Interviewer: The target is N-(5'-phosphoribosyl)anthranilate isomerase from Eubacteriales.

Target sequence: MNGNRFRNGSVQAPKVKICGITSEREIEFINELEINYVGFVFAKSRRQVSVHHAVKLRKALRGDIMAVGVFTEADPSEINKVAEICGIDIIQLHCSGDTGQGQFSLPVWKAVRVKDNKEELIKALDGPYDAFVLDTYVKDKTGGTGVAFNWHLARGLSEERKIVLAGGLTADNVAEAIRIVRPQVVDVSTGVEGTCGKDEKKVKAFLHAARHI

Starting antibody Fv: VH: EVQLQESGPSLVKPSQTLSLTCSVTGDDIVVYFWSWIRKFPGNKLEYMGYISYDENSYYHPSLKSRISITRDTSKNQYYLQLNSVTTEDTATYYCASAAGYVWGAGTTVTVSS VL: DIVLTQSPATLSVTPGDSVSLSCRASQSANTPIHWYQQKSHESPRLLIKYASRRASGIPSRFSGSGSGTDFTLSINSVETEDFGMYFCQQFYKRLFTFGGGTKLEIK

Modelled complex:
Amino acid sequence: MNGNRFRNGSVQAPKVKICGITSEREIEFINELEINYVGFVFAKSRRQVSVHHAVKLRKALRGDIMAVGVFTEADPSEINKVAEICGIDIIQLHCSGDTGQGQFSLPVWKAVRVKDNKEELIKALDGPYDAFVLDTYVKDKTGGTGVAFNWHLARGLSEERKIVLAGGLTADNVAEAIRIVRPQVVDVSTGVEGTCGKDEKKVKAFLHAARHI
Amino acid sequence: EVQLQESGPSLVKPSQTLSLTCSVTGDDIVVYFWSWIRKFPGNKLEYMGYISYDENSYYHPSLKSRISITRDTSKNQYYLQLNSVTTEDTATYYCASAAGYVWGAGTTVTVSS
Amino acid sequence: DIVLTQSPATLSVTPGDSVSLSCRASQSANTPIHWYQQKSHESPRLLIKYASRRASGIPSRFSGSGSGTDFTLSINSVETEDFGMYFCQQFYKRLFTFGGGTKLEIK
């Protein structure tokens, strides 16, 4: 029984991931909250962290919070090396092809960009991955629209696959997303950001919404 | 601002169950994990355990067989039950947020016949 | 399991003295040490988080240092309001562990 055991009417909520952590100040308030995963982004983005900085952040992170390393197209041996140095627990992989199961020393979460075709989505949820991160197709890296994908495309998928739901989540929409998708994990980044990285009040509002479904 | 308040008996007889309530105001109990901590007469602190948002509880191994931490989200409260108490359980009991960044005022419980 | 050993058990000082309190972990846990103060008739309060960062509202005479297994709380020029118990704390394997405490008392 490894999927979400609860349906509508249950008090059991999905686990929560806060992605794109870049500062010790963010780690400090995360340590006070009931957060399950933290994402460190090694790929090029405005939230990218260096290996050296990630090591410092990981050491400050509460020991029961799992560190997810977010990578794009890179040599698996380089990814494994960064993950070992930084104390990463899970590799989240954003690549266009299959990399192959035996090349990684850690569990792998495969990112899947959700368009508008359920058959393509179901087919993309294949391969030797420990979870699938469903993310909205993003043209604009500034995140200008905040539009989530049609969650009804992902209805029922969590019954046979571990689903990490991402893409445009906020405190205002996460309860609806959970009710439709029933993911094991919800993953938020920009939806809980303020002017200087992650905003504690927005993170708390997100947790409240995700846990009162 | 989060505030915590313990309530329950001040005197419990040996072999009985100690039951305490922590009432939380100023924040929702589902966003933090919540702890019970006690201070013995010799000024020693013991972390007893905590309850997670999903109602899973985690206990100090020495107490595992006789401790229970539960919650009621509709009342924004969480609870301690400690079974089969002895005089060695005489302590001041605190509820606390997470690691202990916010503490209740504490309630002194004496276990005596 | 982690055992936190604080020394000395009691430290008798005159106001104005500068003091250091020791906390030694039985093994490195890769997690930070926090320091708490408990005055008579009060609940514990957080003084220092992450070995060296003062909590909000804590006077600058309190400072923390150390890493690995050896940690120190320093109080420059002890004031009469500083007397009481001091505890170190560390999170390990889903539980928090407290040190045995140091009592700071007037000489």

All structures and binding outcomes here are computed predictions, not measurements.

The first trial is heavy V30T+S52E, numbering sequentially along each chain. Is binding gained or reduced?

Designer: The starting design has no reliable pose, so neither old residue has contacts to report. Predicted binding is reduced. The variant has no dependable pose either, leaving the loss unexplained. The starting design remains the parent sequence.

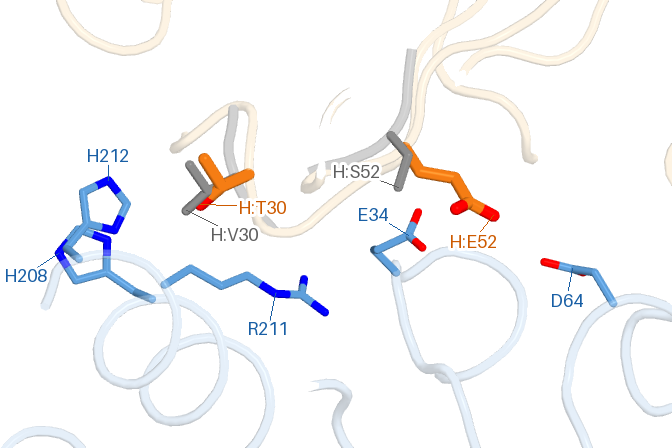
Heavy V30T+S52E near target E34, D64, H208, R211 and H212, with old side chains gray, new ones orange and target residues blue. Only one of the repeated predictions is pictured each time, with dashes for its possible hydrogen bonds; the description keeps to bonds found in a majority of the models.

Interviewer: After heavy D28P+F33G, again with no earlier contacts to go on, does the antibody bind more or less avidly?

Designer: Far more avidly, the prediction suggests. A defined pose appears, with heavy P28 resting against target H208 and heavy G33 grazing target E34. Removing the phenyl ring may let CDR-H1 approach, and proline may stiffen that loop, but this trial cannot separate the two. The variant becomes the parent sequence.

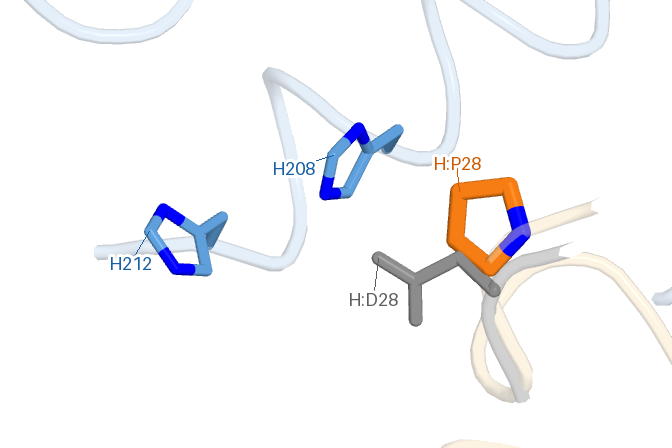
Heavy D28P beside target H208 and H212.

Interviewer: Next is heavy P28S+V30I. The proline touches target H208, while the valine lies against H208 and R211 and hydrogen-bonds to R211 through its backbone. Is this version a better binder?

Designer: No, it is predicted to be poorer. Serine only brushes target H208 and H212. Isoleucine keeps valine's contacts and adds target H212, but heavy V31 loses target K204. Giving up proline's packing or rigidity may be the cost, though either edit could contribute.

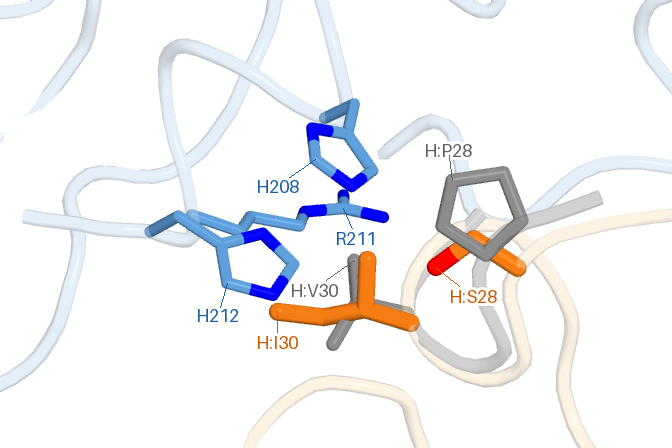
Heavy P28S+V30I with target H208, R211 and H212.

Interviewer: Take heavy V30I + light F96Y, replacing that same valine and a phenylalanine with no consistent target contact. Describe how it binds compared with the parent sequence.

Designer: It is predicted to bind about equally well, so the parent sequence stays. Isoleucine reproduces valine's contacts, tyrosine finds no lasting partner, and heavy V31 again loses target K204. Isoleucine thus seems tolerated, pointing to serine as the likelier problem in the previous trial.

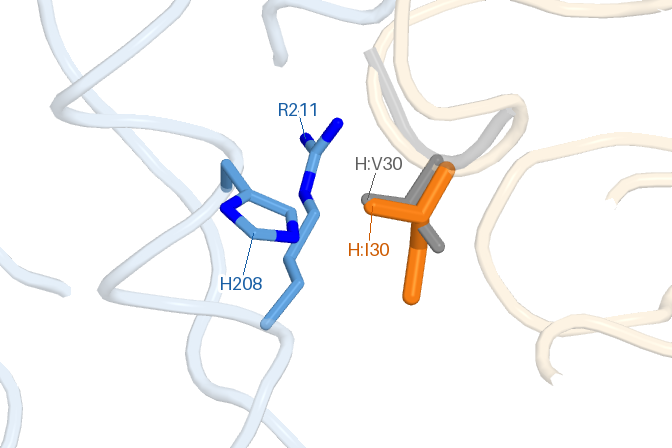
Heavy V30I beside target H208 and R211.

Interviewer: Heavy V30Q+V31Y also replaces the neighboring valine, which sits against target K204, L207 and H208 and shares a backbone hydrogen bond with E34. Is binding gained or reduced?

Designer: Greatly reduced in the prediction, and no reliable pose remains. Tyrosine may be too large to fit against that target helix, although glutamine could share the blame.

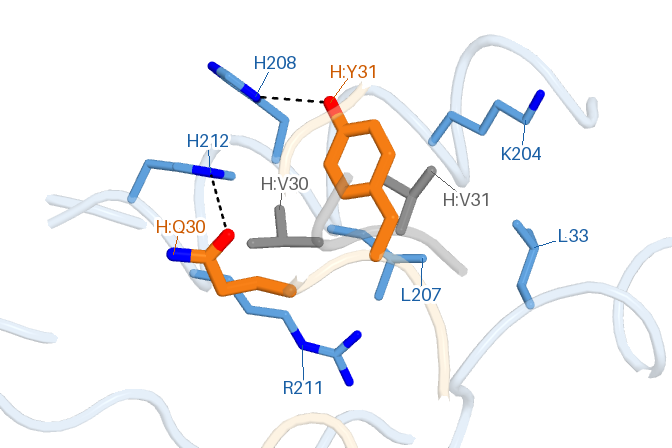
Heavy V30Q+V31Y near target L33, K204, L207, H208 and R211.

Interviewer: Now heavy Y53R + light Y50W. The heavy tyrosine contacts target E34, N36 and R211, with a backbone hydrogen bond to E34. The light one touches target E28 and hydrogen-bonds to N31. Does the variant bind more or less avidly?

Designer: Less avidly, as modelled, and the pose shifts. Arginine hydrogen-bonds to the backbone of target A13 and P14 but sits close to R211. Tryptophan meets target E24, E28 and A60, trading the N31 hydrogen bond for one to E28. Repulsion between the arginines, along with lost packing at heavy V30 and V31, may outweigh the new contacts.

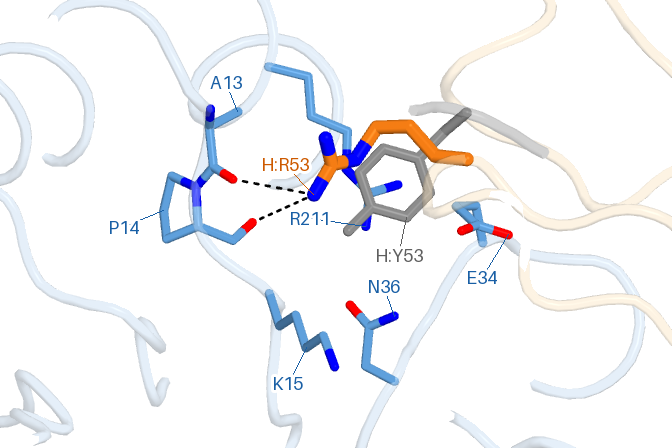
Heavy Y53R among target A13, P14, E34, N36 and R211.

Interviewer: In heavy G33N+Y101R, the outgoing glycine skims target E34 and the tyrosine leans on target E32. Is this a better binder than the parent sequence?

Designer: No, it is predicted to be far poorer, with no trustworthy pose to explain why. Arginine might seem suited to a nearby glutamate, but asparagine may crowd the space glycine leaves, or the tyrosine's packing may be missed.

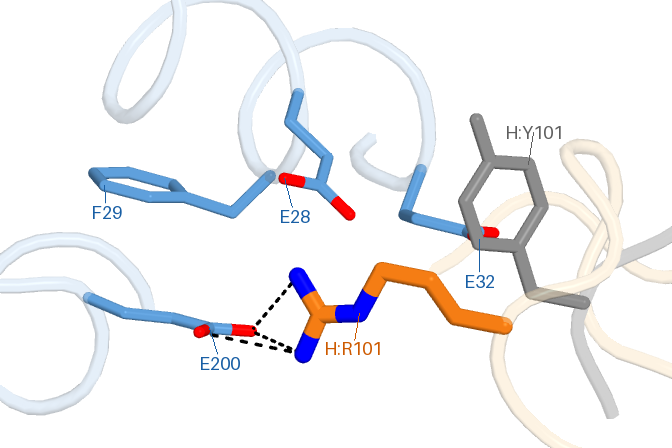
Heavy Y101R near target E28, F29, E32 and E200.

Interviewer: Heavy V30E+V31L replaces both valines along the target helix bearing K204, L207, H208 and R211. Describe how it compares.

Designer: It is predicted to bind more weakly than the parent sequence. Glutamate hydrogen-bonds to target H208 and H212, and leucine retains the contacts of heavy V31, so the contacts do not explain the loss. Partly burying a charge or fitting a longer side chain may carry a cost.

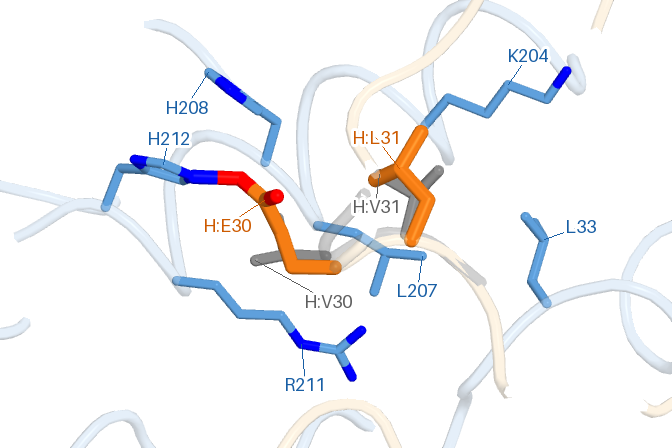
Heavy V30E+V31L with target K204, L207, H208, R211 and H212.

Interviewer: Heavy P28D + light P32N replaces two prolines, the first against target H208 and the second just reaching target A60. Is binding gained or reduced?

Designer: Gained, by prediction, and this becomes the parent sequence. The restored aspartate hydrogen-bonds to target H208 and H212, and asparagine to the backbone of target A60. Light T31 gains a backbone hydrogen bond with target K59, heavy V31 reaches target L33, and heavy V30 trades target H208 for H212. Short polar side chains seem to suit these exposed partners, though neither edit is isolated.

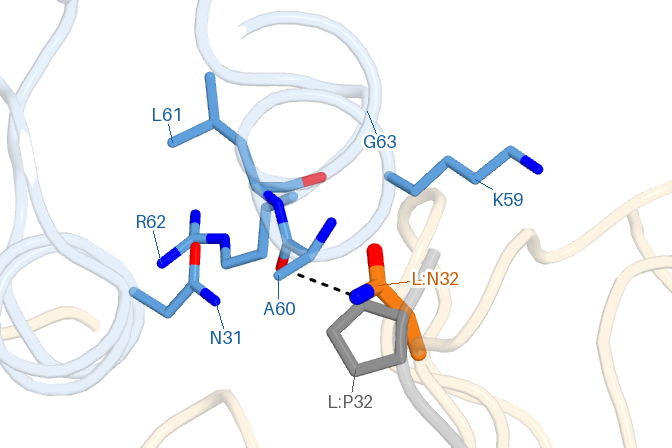
Light P32N beside target N31 and K59 through G63.

Interviewer: Consider heavy G33K+Y50K. Glycine makes only glancing contact with target E34, while tyrosine hydrogen-bonds to it. Does the antibody bind more or less avidly?

Designer: Much less avidly, the modelling suggests. Both lysines form salt bridges with target D64, and heavy K33 also pairs with E34. However, that lysine approaches the positive target R62, and D64 loses its backbone hydrogen bond with light Y92 and its salt bridge with light R94. The new pairs probably come at the expense of more useful interactions.

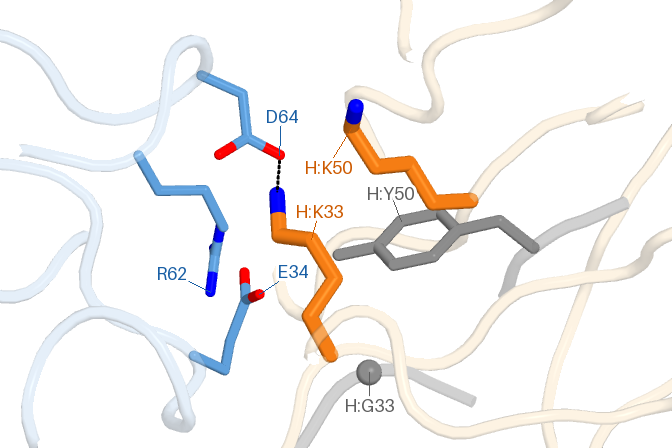
Heavy G33K+Y50K with target E34, R62 and D64.

Interviewer: Heavy D28F + light N32F changes the residues that hydrogen-bond to target H208 and H212 and to the A60 backbone. Is this version a better binder?

Designer: No, it is expected to be poorer. Heavy F28 lies against target H208, and light F32 against target A60, L61 and R62. Neither ring can make the old hydrogen bonds, and light T31 loses its bond to target K59, although light N30 gains one. Added packing apparently does not repay the polar contacts lost.

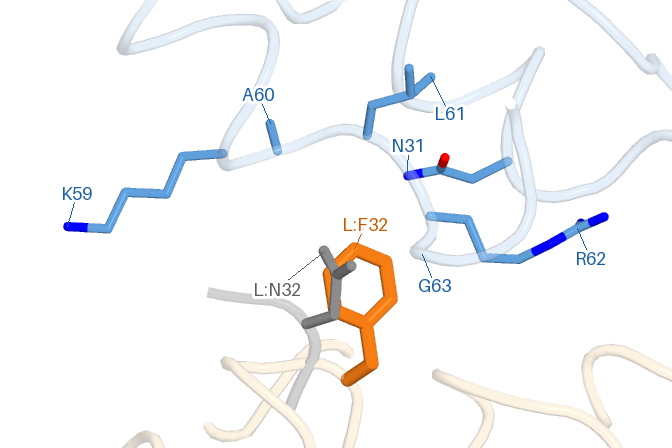
Light N32F near target K59, A60, L61 and R62.

Interviewer: With heavy V30Y + light R53Y, the old valine contacts target R211 and H212, and the arginine forms a salt bridge with target E28. Describe how the variant binds.

Designer: It is predicted to bind far more weakly than the parent sequence. Heavy Y30 keeps valine's contacts, but light Y53 has no stable partner. The pose moves, separating heavy D28 from target H212 and light F91 from target R62. The missing salt bridge is a plausible cause, as is the bulk at heavy 30.

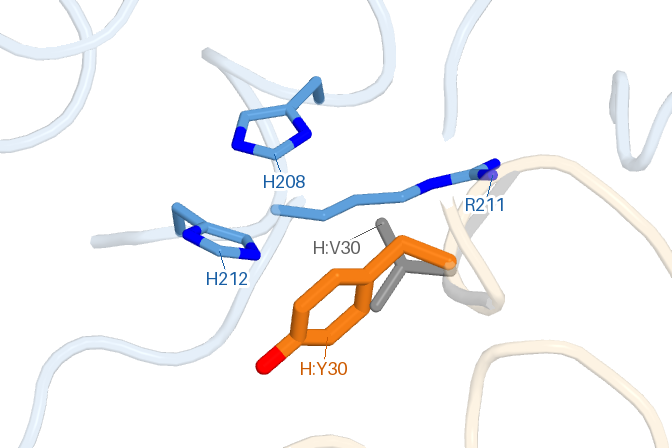
Heavy V30Y beside target H208, R211 and H212.

Interviewer: Heavy G33A+Y53L alters the glycine beside target E34 and the tyrosine that touches E34 and R211, bonding to E34 through its backbone. Is binding gained or reduced?

Designer: Predicted binding is sharply reduced. In a shifted pose, alanine gains a backbone hydrogen bond with target E32, leucine keeps only the E34 packing, and heavy Y50 loses its hydrogen bond to E34. Even a methyl group may displace the loop, or leucine may be a poor substitute for the broad ring.

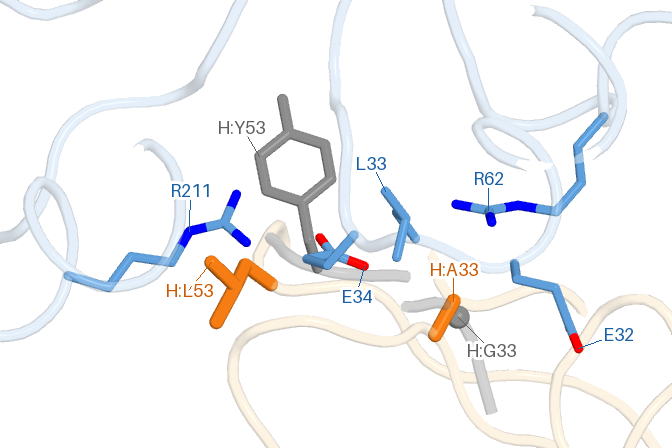
Heavy G33A+Y53L near target E32, E34, R62 and R211, with the old binder laid onto the new pose.

Interviewer: Heavy V31G + light R53F replaces the valine against target L33 and L207, backbone-bonded to E34, and the arginine paired with target E28. Does it bind more or less avidly?

Designer: Far less avidly, according to the prediction, and without a dependable pose. Glycine removes a hydrophobic side chain and phenylalanine removes a charge, so either or both could be responsible.

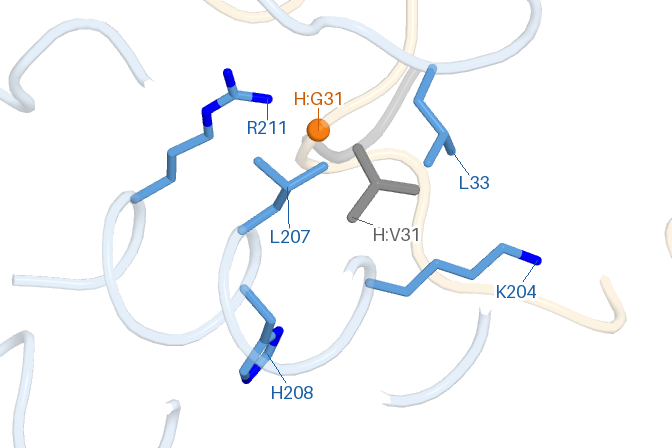
Heavy V31G near target L33, K204 and L207, with the variant laid onto the earlier design's pose.

Interviewer: Which design is best overall?

Designer: The one from the ninth trial, predicted to bind far better than the start. With heavy D28 restored, its net edits are heavy F33G + light P32N.

Final sequence: VH: EVQLQESGPSLVKPSQTLSLTCSVTGDDIVVYGWSWIRKFPGNKLEYMGYISYDENSYYHPSLKSRISITRDTSKNQYYLQLNSVTTEDTATYYCASAAGYVWGAGTTVTVSS VL: DIVLTQSPATLSVTPGDSVSLSCRASQSANTNIHWYQQKSHESPRLLIKYASRRASGIPSRFSGSGSGTDFTLSINSVETEDFGMYFCQQFYKRLFTFGGGTKLEIK

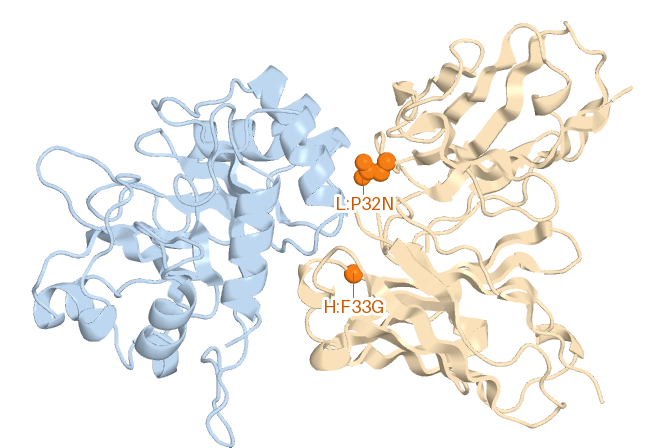
The whole final complex, with the target pale blue, the binder pale orange and side chains differing from the start as orange spheres.

Interviewer: What does this target want from a binder?

Designer: The predictions favor compact residues in CDR-H1: aspartate at heavy 28 for target H208 and H212, valine or isoleucine at heavy 30 beside R211, valine at heavy 31 against L33 and L207, and glycine at heavy 33. Heavy D27 and Y32 engage target K204, while tyrosines at heavy 50, 53 and 101 meet target E34 and E32.

On the light chain, they favor asparagine at 32 for the target A60 backbone, positive K49 and R53 for target E28, and Y92 and R94 at target D64.

They disfavor larger residues at heavy 31 and 33, positive charges near target R62 or R211, and swapping hydrogen bonds or salt bridges for aromatic bulk. Since every trial pairs two edits, each single-position preference remains an inference.